# Fitting a helical minibinder to a bacterial virulence factor domain

How do you cover an oily patch of protein when charged groups sit right beside it? That was the problem posed by our target, a bacterial virulence factor domain-containing protein. Its site mixed leucines and aromatic rings with acidic residues on the helices and basic ones on the strands.

Here is the target: MAELTVIRWRDIPAQVTAKEGRTTARRLLPDRFQEAIDEAALRAGLFGTDDYLAEWQRDTKPCGDDLEAAVEEEATRIDTAYPVDVLETLARAGGLREGTPA

And here is the starting binder, 64 residues with two helices joined by a loop: HPRLRELERMFLASKAIIRDYVVRRGEEGEYISKEEERFVKELIKLKFKIARELFGLRRALAAQ

A model of the two together, with the target as the first chain:
Amino acid sequence: MAELTVIRWRDIPAQVTAKEGRTTARRLLPDRFQEAIDEAALRAGLFGTDDYLAEWQRDTKPCGDDLEAAVEEEATRIDTAYPVDVLETLARAGGLREGTPA
Amino acid sequence: HPRLRELERMFLASKAIIRDYVVRRGEEGEYISKEEERFVKELIKLKFKIARELFGLRRALAAQ
Repeated sequence: MAELTVIRWRDIPAQVTAKEGRTTARRLLPDRFQEAIDEAALRAGLFGTDDYLAEWQRDTKPCGDDLEAAVEEEATRIDTAYPVDVLETLARAGGLREGTPA
Repeated sequence: HPRLRELERMFLASKAIIRDYVVRRGEEGEYISKEEERFVKELIKLKFKIARELFGLRRALAAQ
């Protein structure tokens, strides 16, 4: 059926895609997400293209048939969950969530 | 600031191309030639050179 994919670099999301057959909907996250990814990669020393590319990951789950609504809902959820301070913390840590919750 | 605008344009252009490649290389049925792969990998190197200069310039201007 329809599937929604979140594309992320390490623990920083970048894009939401929903696909059913040949039909695809996509939603880019606000620019702060990609900026955090780029800063994280710089700080982590992952300047080699293979090392940088290897950190891209995809999380896929089923979604509803309205692909545009699915990407909008997920993108909004991610936008809310990652305010600027969360992204800055991730970037300083090389894109990795802290291992121990407070 | 003309240099800042130039760096921002180059960075934005590289970002879009690289993200499209990242999405497509994970999709079933997508074809990516070796030439495109090589081009994108060189673009990633360039992107990080630009990013280093852009972030440095932004930091310097913020300190003024």

Every structure and outcome I describe was computed rather than measured, so real binding may differ. Each design was made from the best one so far, which I'll call the template.

## Ile44 to Tyr and Ala51 to Leu

Predicted binding deteriorated sharply after Ile44 to Tyr and Ala51 to Leu. On the binder's second helix, Ile44 had rested against the target's Thr49, Tyr52 and Leu53, while Ala51 grazed target Leu42. The mutant could not be placed reliably. Crowding was plausible, since both side chains grew, but I can't blame either alone.

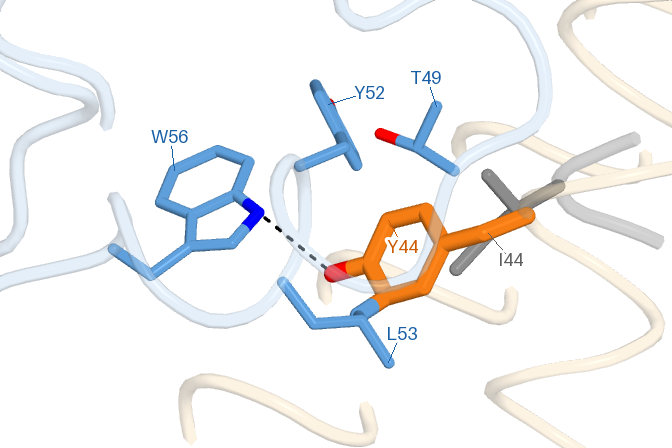
Ile44 to Tyr, with the old side chain gray, the new one orange, and target Thr49, Tyr52, Leu53 and Trp56 blue. The close-ups each come from a single predicted structure, whose polar contacts are dashed; the description keeps to bonds found in a majority of the models.

## Lys15 to Met and Arg19 to Trp

The computed effect of Lys15 to Met with Arg19 to Trp was neutral. On the first helix, methionine gave up a salt bridge to target Asp31. Tryptophan lost a hydrogen bond to target Gln34 but added packing against Ala14 and Trp56. Perhaps these changes cancelled out. The template stayed.

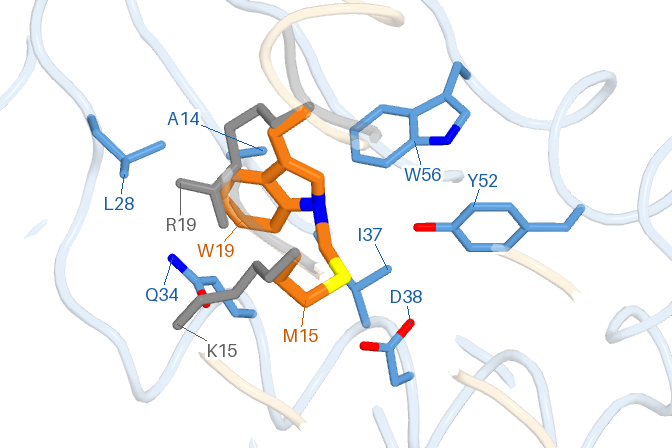
Lys15 to Met and Arg19 to Trp, with target Ala14, Leu28, Gln34, Ile37, Asp38, Tyr52 and Trp56.

## Arg25 to Ala and Arg58 to Tyr

If I had to sum up the prediction for Arg25 to Ala with Arg58 to Tyr, it'd be far worse. Binder Arg25 had lain against target Leu53 and hydrogen-bonded to its backbone, whereas binder Arg58 had no consistent partner. Losing that anchor may have mattered, but the mutations came together and gave no trustworthy complex.

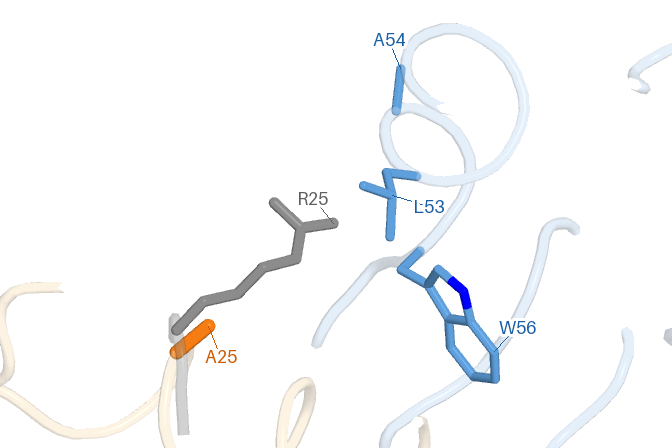
Arg25 to Ala, laid onto the earlier design's pose, with target Leu53, Ala54 and Trp56.

## Gly29 to Ser and Lys47 to Met

With Gly29 to Ser and Lys47 to Met, the template was outperformed as a predicted binder. The serine, in the loop, only brushed target Lys19. On the second helix, position 47 traded a salt bridge with target Asp38 for packing against the target's Phe47 and Tyr52, and binder Lys15 picked up Asp38. An uncharged side chain may have suited those aromatic neighbours, though neither mutation was tested alone. Both were carried forward.

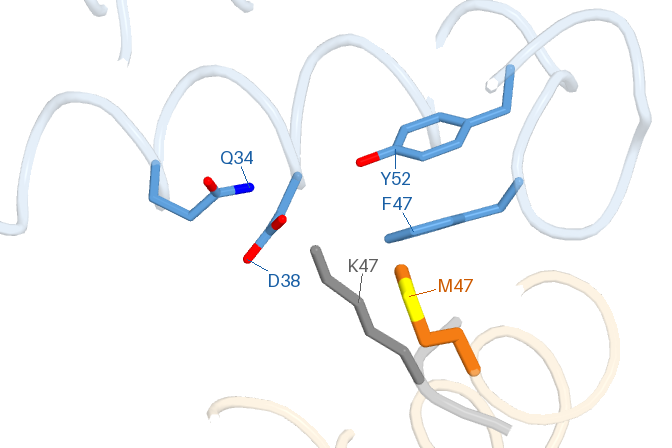
Lys47 to Met, with target Gln34, Asp38, Phe47 and Tyr52.

## Val22 to Trp

Under Val22 to Trp, expected affinity moved steeply downward. This first-helix valine had nestled against target Ile7 and Trp56. With tryptophan, no dependable binding arrangement emerged, and I suspect the large ring had no room.

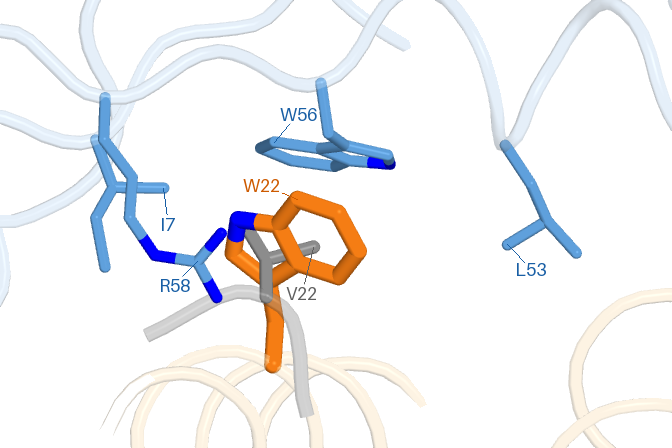
Val22 to Trp, with target Ile7, Leu53, Trp56 and Arg58.

## Glu30 to Ile

Modelled binding remained comparable after Glu30 to Ile. The loop glutamate had hardly reached target Lys19, and isoleucine found no lasting partner. Binder Glu27 lost its salt bridge to target Arg58 at no evident cost. The mutation was not kept.

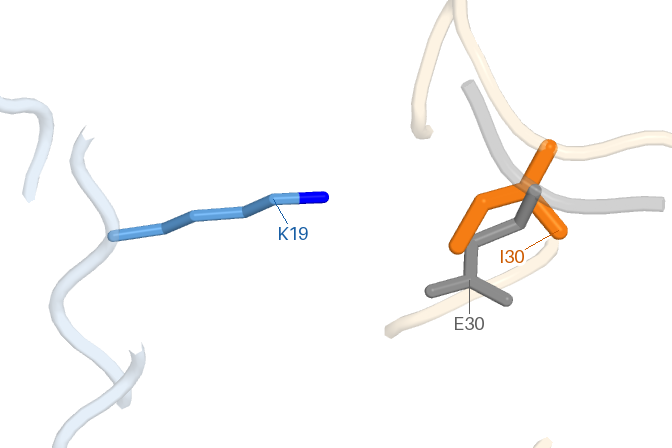
Glu30 to Ile, with target Lys19.

## Val23 to Ala

The effect of Val23 to Ala on predicted binding was detrimental. Valine had leaned on target Ile7, whereas alanine offered only a backbone hydrogen bond to target Arg58. One turn away, binder Arg19 lost its contacts with target Ile7 and Gln34. Gains elsewhere apparently could not replace the branched side chain's packing.

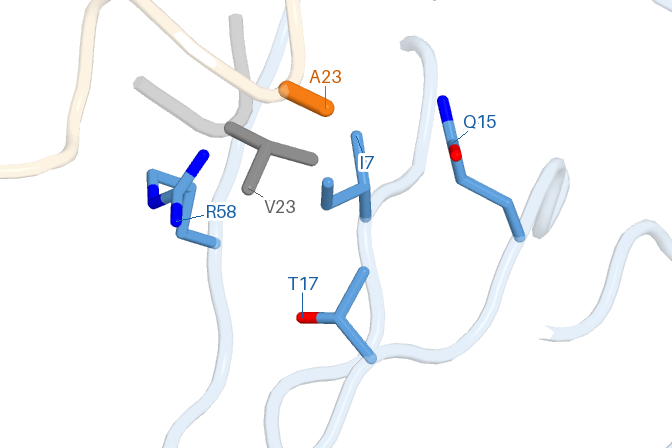
Val23 to Ala, with target Ile7, Gln15, Thr17 and Arg58.

## Lys15 to Ala

In a word, the prediction for Lys15 to Ala was better. Alanine still touched target Gln34 but surrendered the salt bridge to Asp38. Meanwhile, binder Phe11 gained packing against target Gln34 and Glu35, and binder Leu12 against Asp31. A short side chain may have let the first helix settle against the target. This became the template.

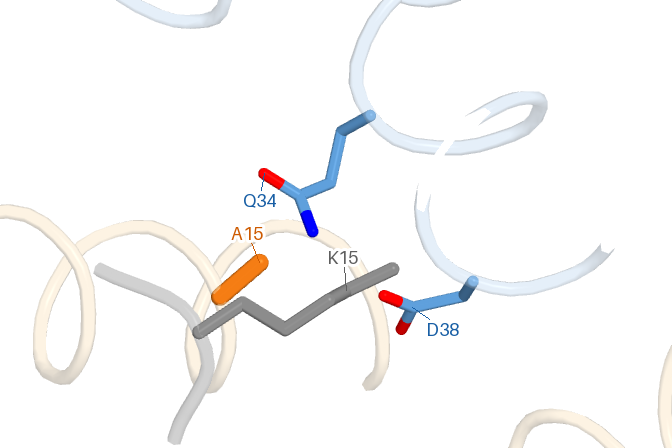
Lys15 to Ala, with target Gln34 and Asp38.

## Met47 to His

Once Met47 to His went ahead, the template was far outperformed in computed binding. Methionine had been lying against target Asp38 and Tyr52, and histidine instead hydrogen-bonded to Asp38. Its compact ring plausibly satisfied the carboxylate without lysine's long, flexible chain. Histidine was carried forward.

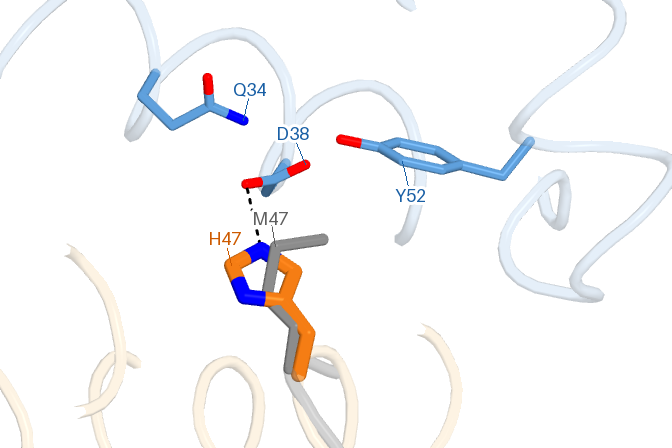
Met47 to His, with target Gln34, Asp38 and Tyr52.

## Arg19 to Trp

Under Arg19 to Trp, this time alone, predicted affinity fell a long way. Arginine had touched target Ile7 and Ala14 and hydrogen-bonded to Gln15 and Gln34. Tryptophan packed broadly and bonded to target Tyr52, but both glutamine bonds went, and binder Val22 came off Ile7. Since the same mutation had been tolerated alongside Met15, its cost probably depended on the surrounding residues.

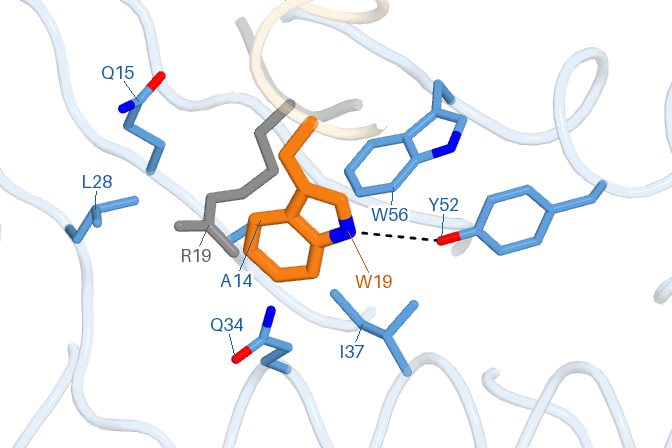
Arg19 to Trp, with target Ala14, Gln15, Leu28, Gln34, Ile37, Tyr52 and Trp56.

## Leu12 to Pro

After Leu12 to Pro, expected binding remained much the same. The contact with target Asp31 disappeared, so it probably contributed little. Proline often disrupts a helix, yet no penalty showed here. The template kept leucine.

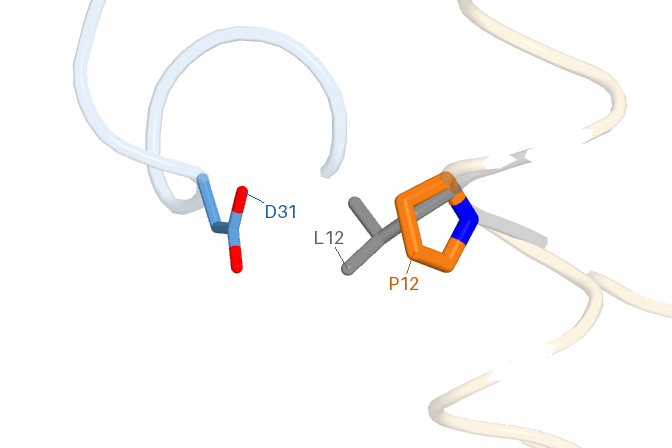
Leu12 to Pro, with target Asp31.

## Ala15 to Gln

The modelled effect of Ala15 to Gln was strongly detrimental. Both residues touched target Gln34, so the local contact explained little. Farther along the helix, however, binder Arg19 and Val22 both lost target Ile7. I infer that the longer side chain nudged the helix out of place.

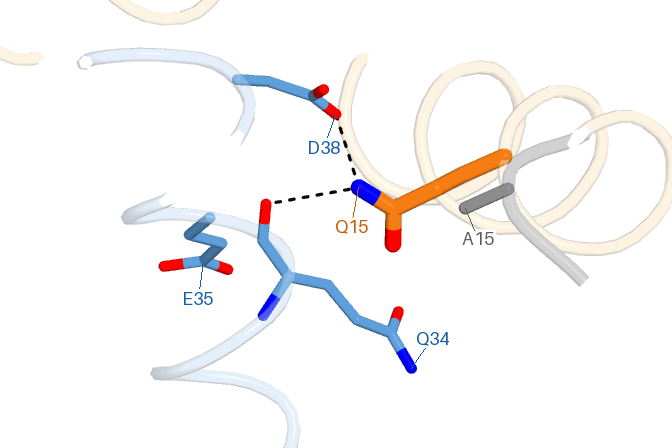
Ala15 to Gln, with target Gln34, Glu35 and Asp38.

## Ile44 to Phe

Summed up briefly, Ile44 to Phe was predicted to be much worse. Isoleucine had fitted against target Thr49, Tyr52 and Leu53. Phenylalanine kept only Tyr52 of these and reached Gly48, while binder Lys45 also lost Thr49. As with the earlier tyrosine, an aromatic ring may have been a poor shape for this spot.

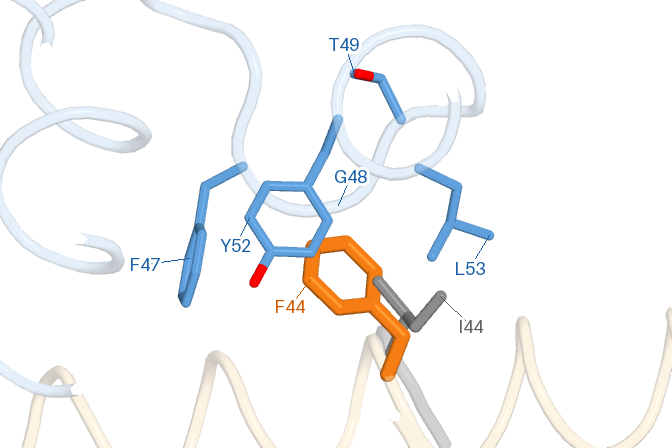
Ile44 to Phe, with target Phe47, Gly48, Thr49, Tyr52 and Leu53.

## Arg19 to Pro and Phe55 to Asn

Against Arg19 to Pro with Phe55 to Asn, the template was by far the better predicted binder. Proline touched target Trp56 but lost arginine's hydrogen bonds and may have strained the first helix. On the second, asparagine abandoned phenylalanine's packing against target Glu35, Asp38, Glu39 and Leu42. Either loss could have been responsible.

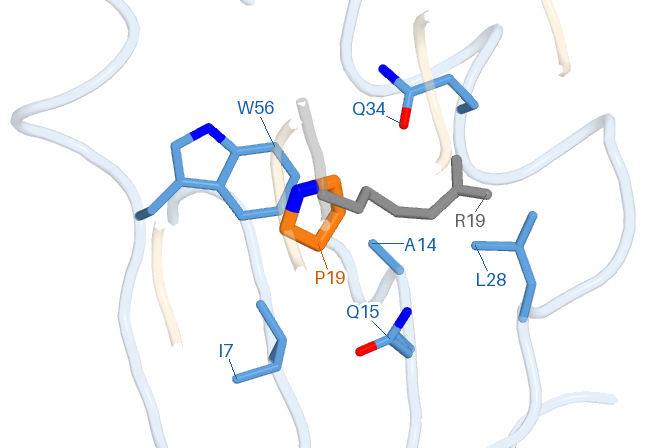
Arg19 to Pro, with target Ile7, Ala14, Gln15, Leu28, Gln34 and Trp56.

## Tyr21 to Phe

Under Tyr21 to Phe, computed affinity hardly moved. Both rings lay against target Leu53, suggesting that the hydroxyl was dispensable. The template kept tyrosine.

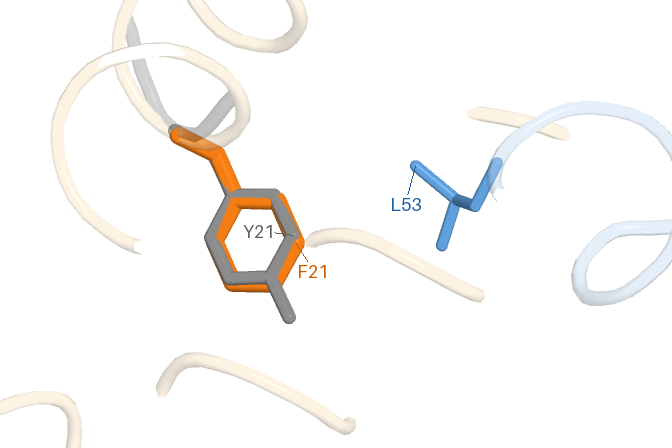
Tyr21 to Phe, with target Leu53.

## Glu27 to Asn

Predicted binding stayed comparable after Glu27 to Asn. This loop position exchanged a salt bridge with target Lys19 for a hydrogen bond to target Arg58, apparently an even trade. Glutamate stayed.

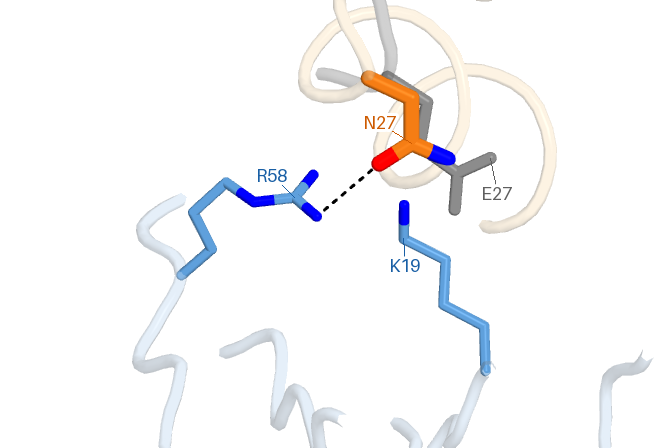
Glu27 to Asn, with target Lys19 and Arg58.

## Phe48 to Leu

The expected effect of Phe48 to Leu was neutral. From the second helix, phenylalanine had spanned target Asp38, Ala41, Leu42, Phe47 and Tyr52, while leucine reached only Tyr52. Binder His47 gained packing against Asp38, but the contacts didn't really explain the tolerance. The template was unchanged.

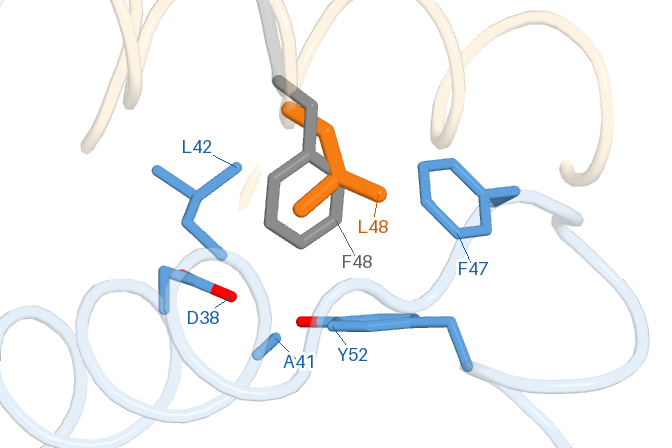
Phe48 to Leu, with target Asp38, Ala41, Leu42, Phe47 and Tyr52.

## Tyr31 to Phe

My word for the prediction on Tyr31 to Phe would be neutral. Neither ring engaged the target consistently from this loop position, and the mutation was not kept.

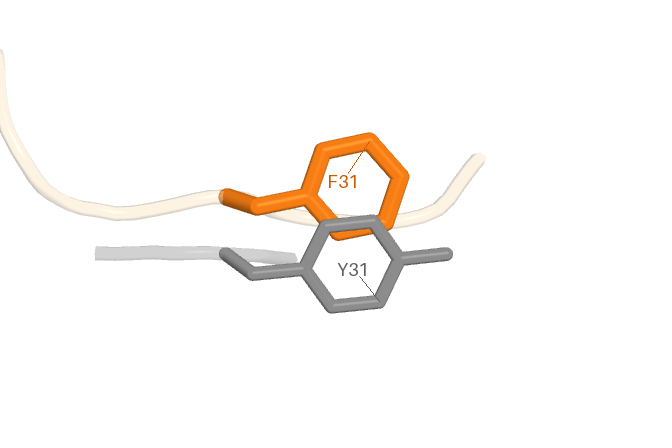
Tyr31 to Phe, with no target residue close enough to draw.

## What this target wants

The best design combined Gly29 to Ser, Lys15 to Ala and Lys47 to His, and was predicted to bind far better than the start.

Here is its sequence: HPRLRELERMFLASAAIIRDYVVRRGEESEYISKEEERFVKELIKLHFKIARELFGLRRALAAQ

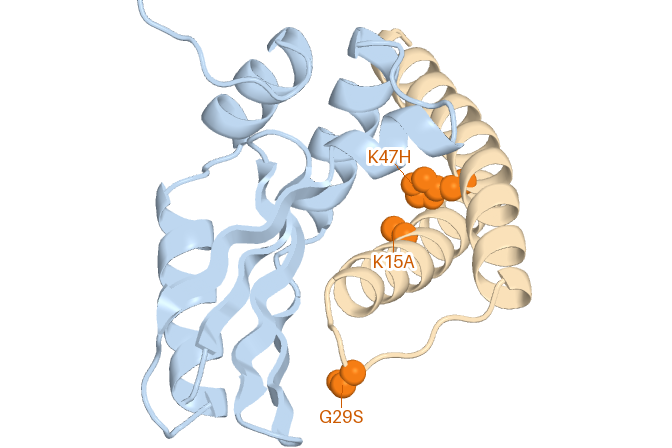
The whole final complex, with the target pale blue, the binder pale orange and side chains that differ from the start as orange spheres.

So what should you take away? On the binder's first helix, the predictions favored a small alanine at 15, arginine at 19 to bond with the target's Gln15 and Gln34, and valines at 22 and 23 against target Ile7. On the second, they favored a branched isoleucine at 44 and, especially, histidine at 47 as a partner for target Asp38. Binder Arg25 and Phe55 looked worth preserving, although each was changed only in a pair. Positions 12, 21 and 48, and loop positions 27, 30 and 31, tolerated the substitutions tried.

The predictions argued against aromatic bulk at 22 or 44, trimming 23 to alanine, and glutamine at 15. They also warned against replacing Arg19 once the rest of the interface had settled, even with a residue that touched more of the target.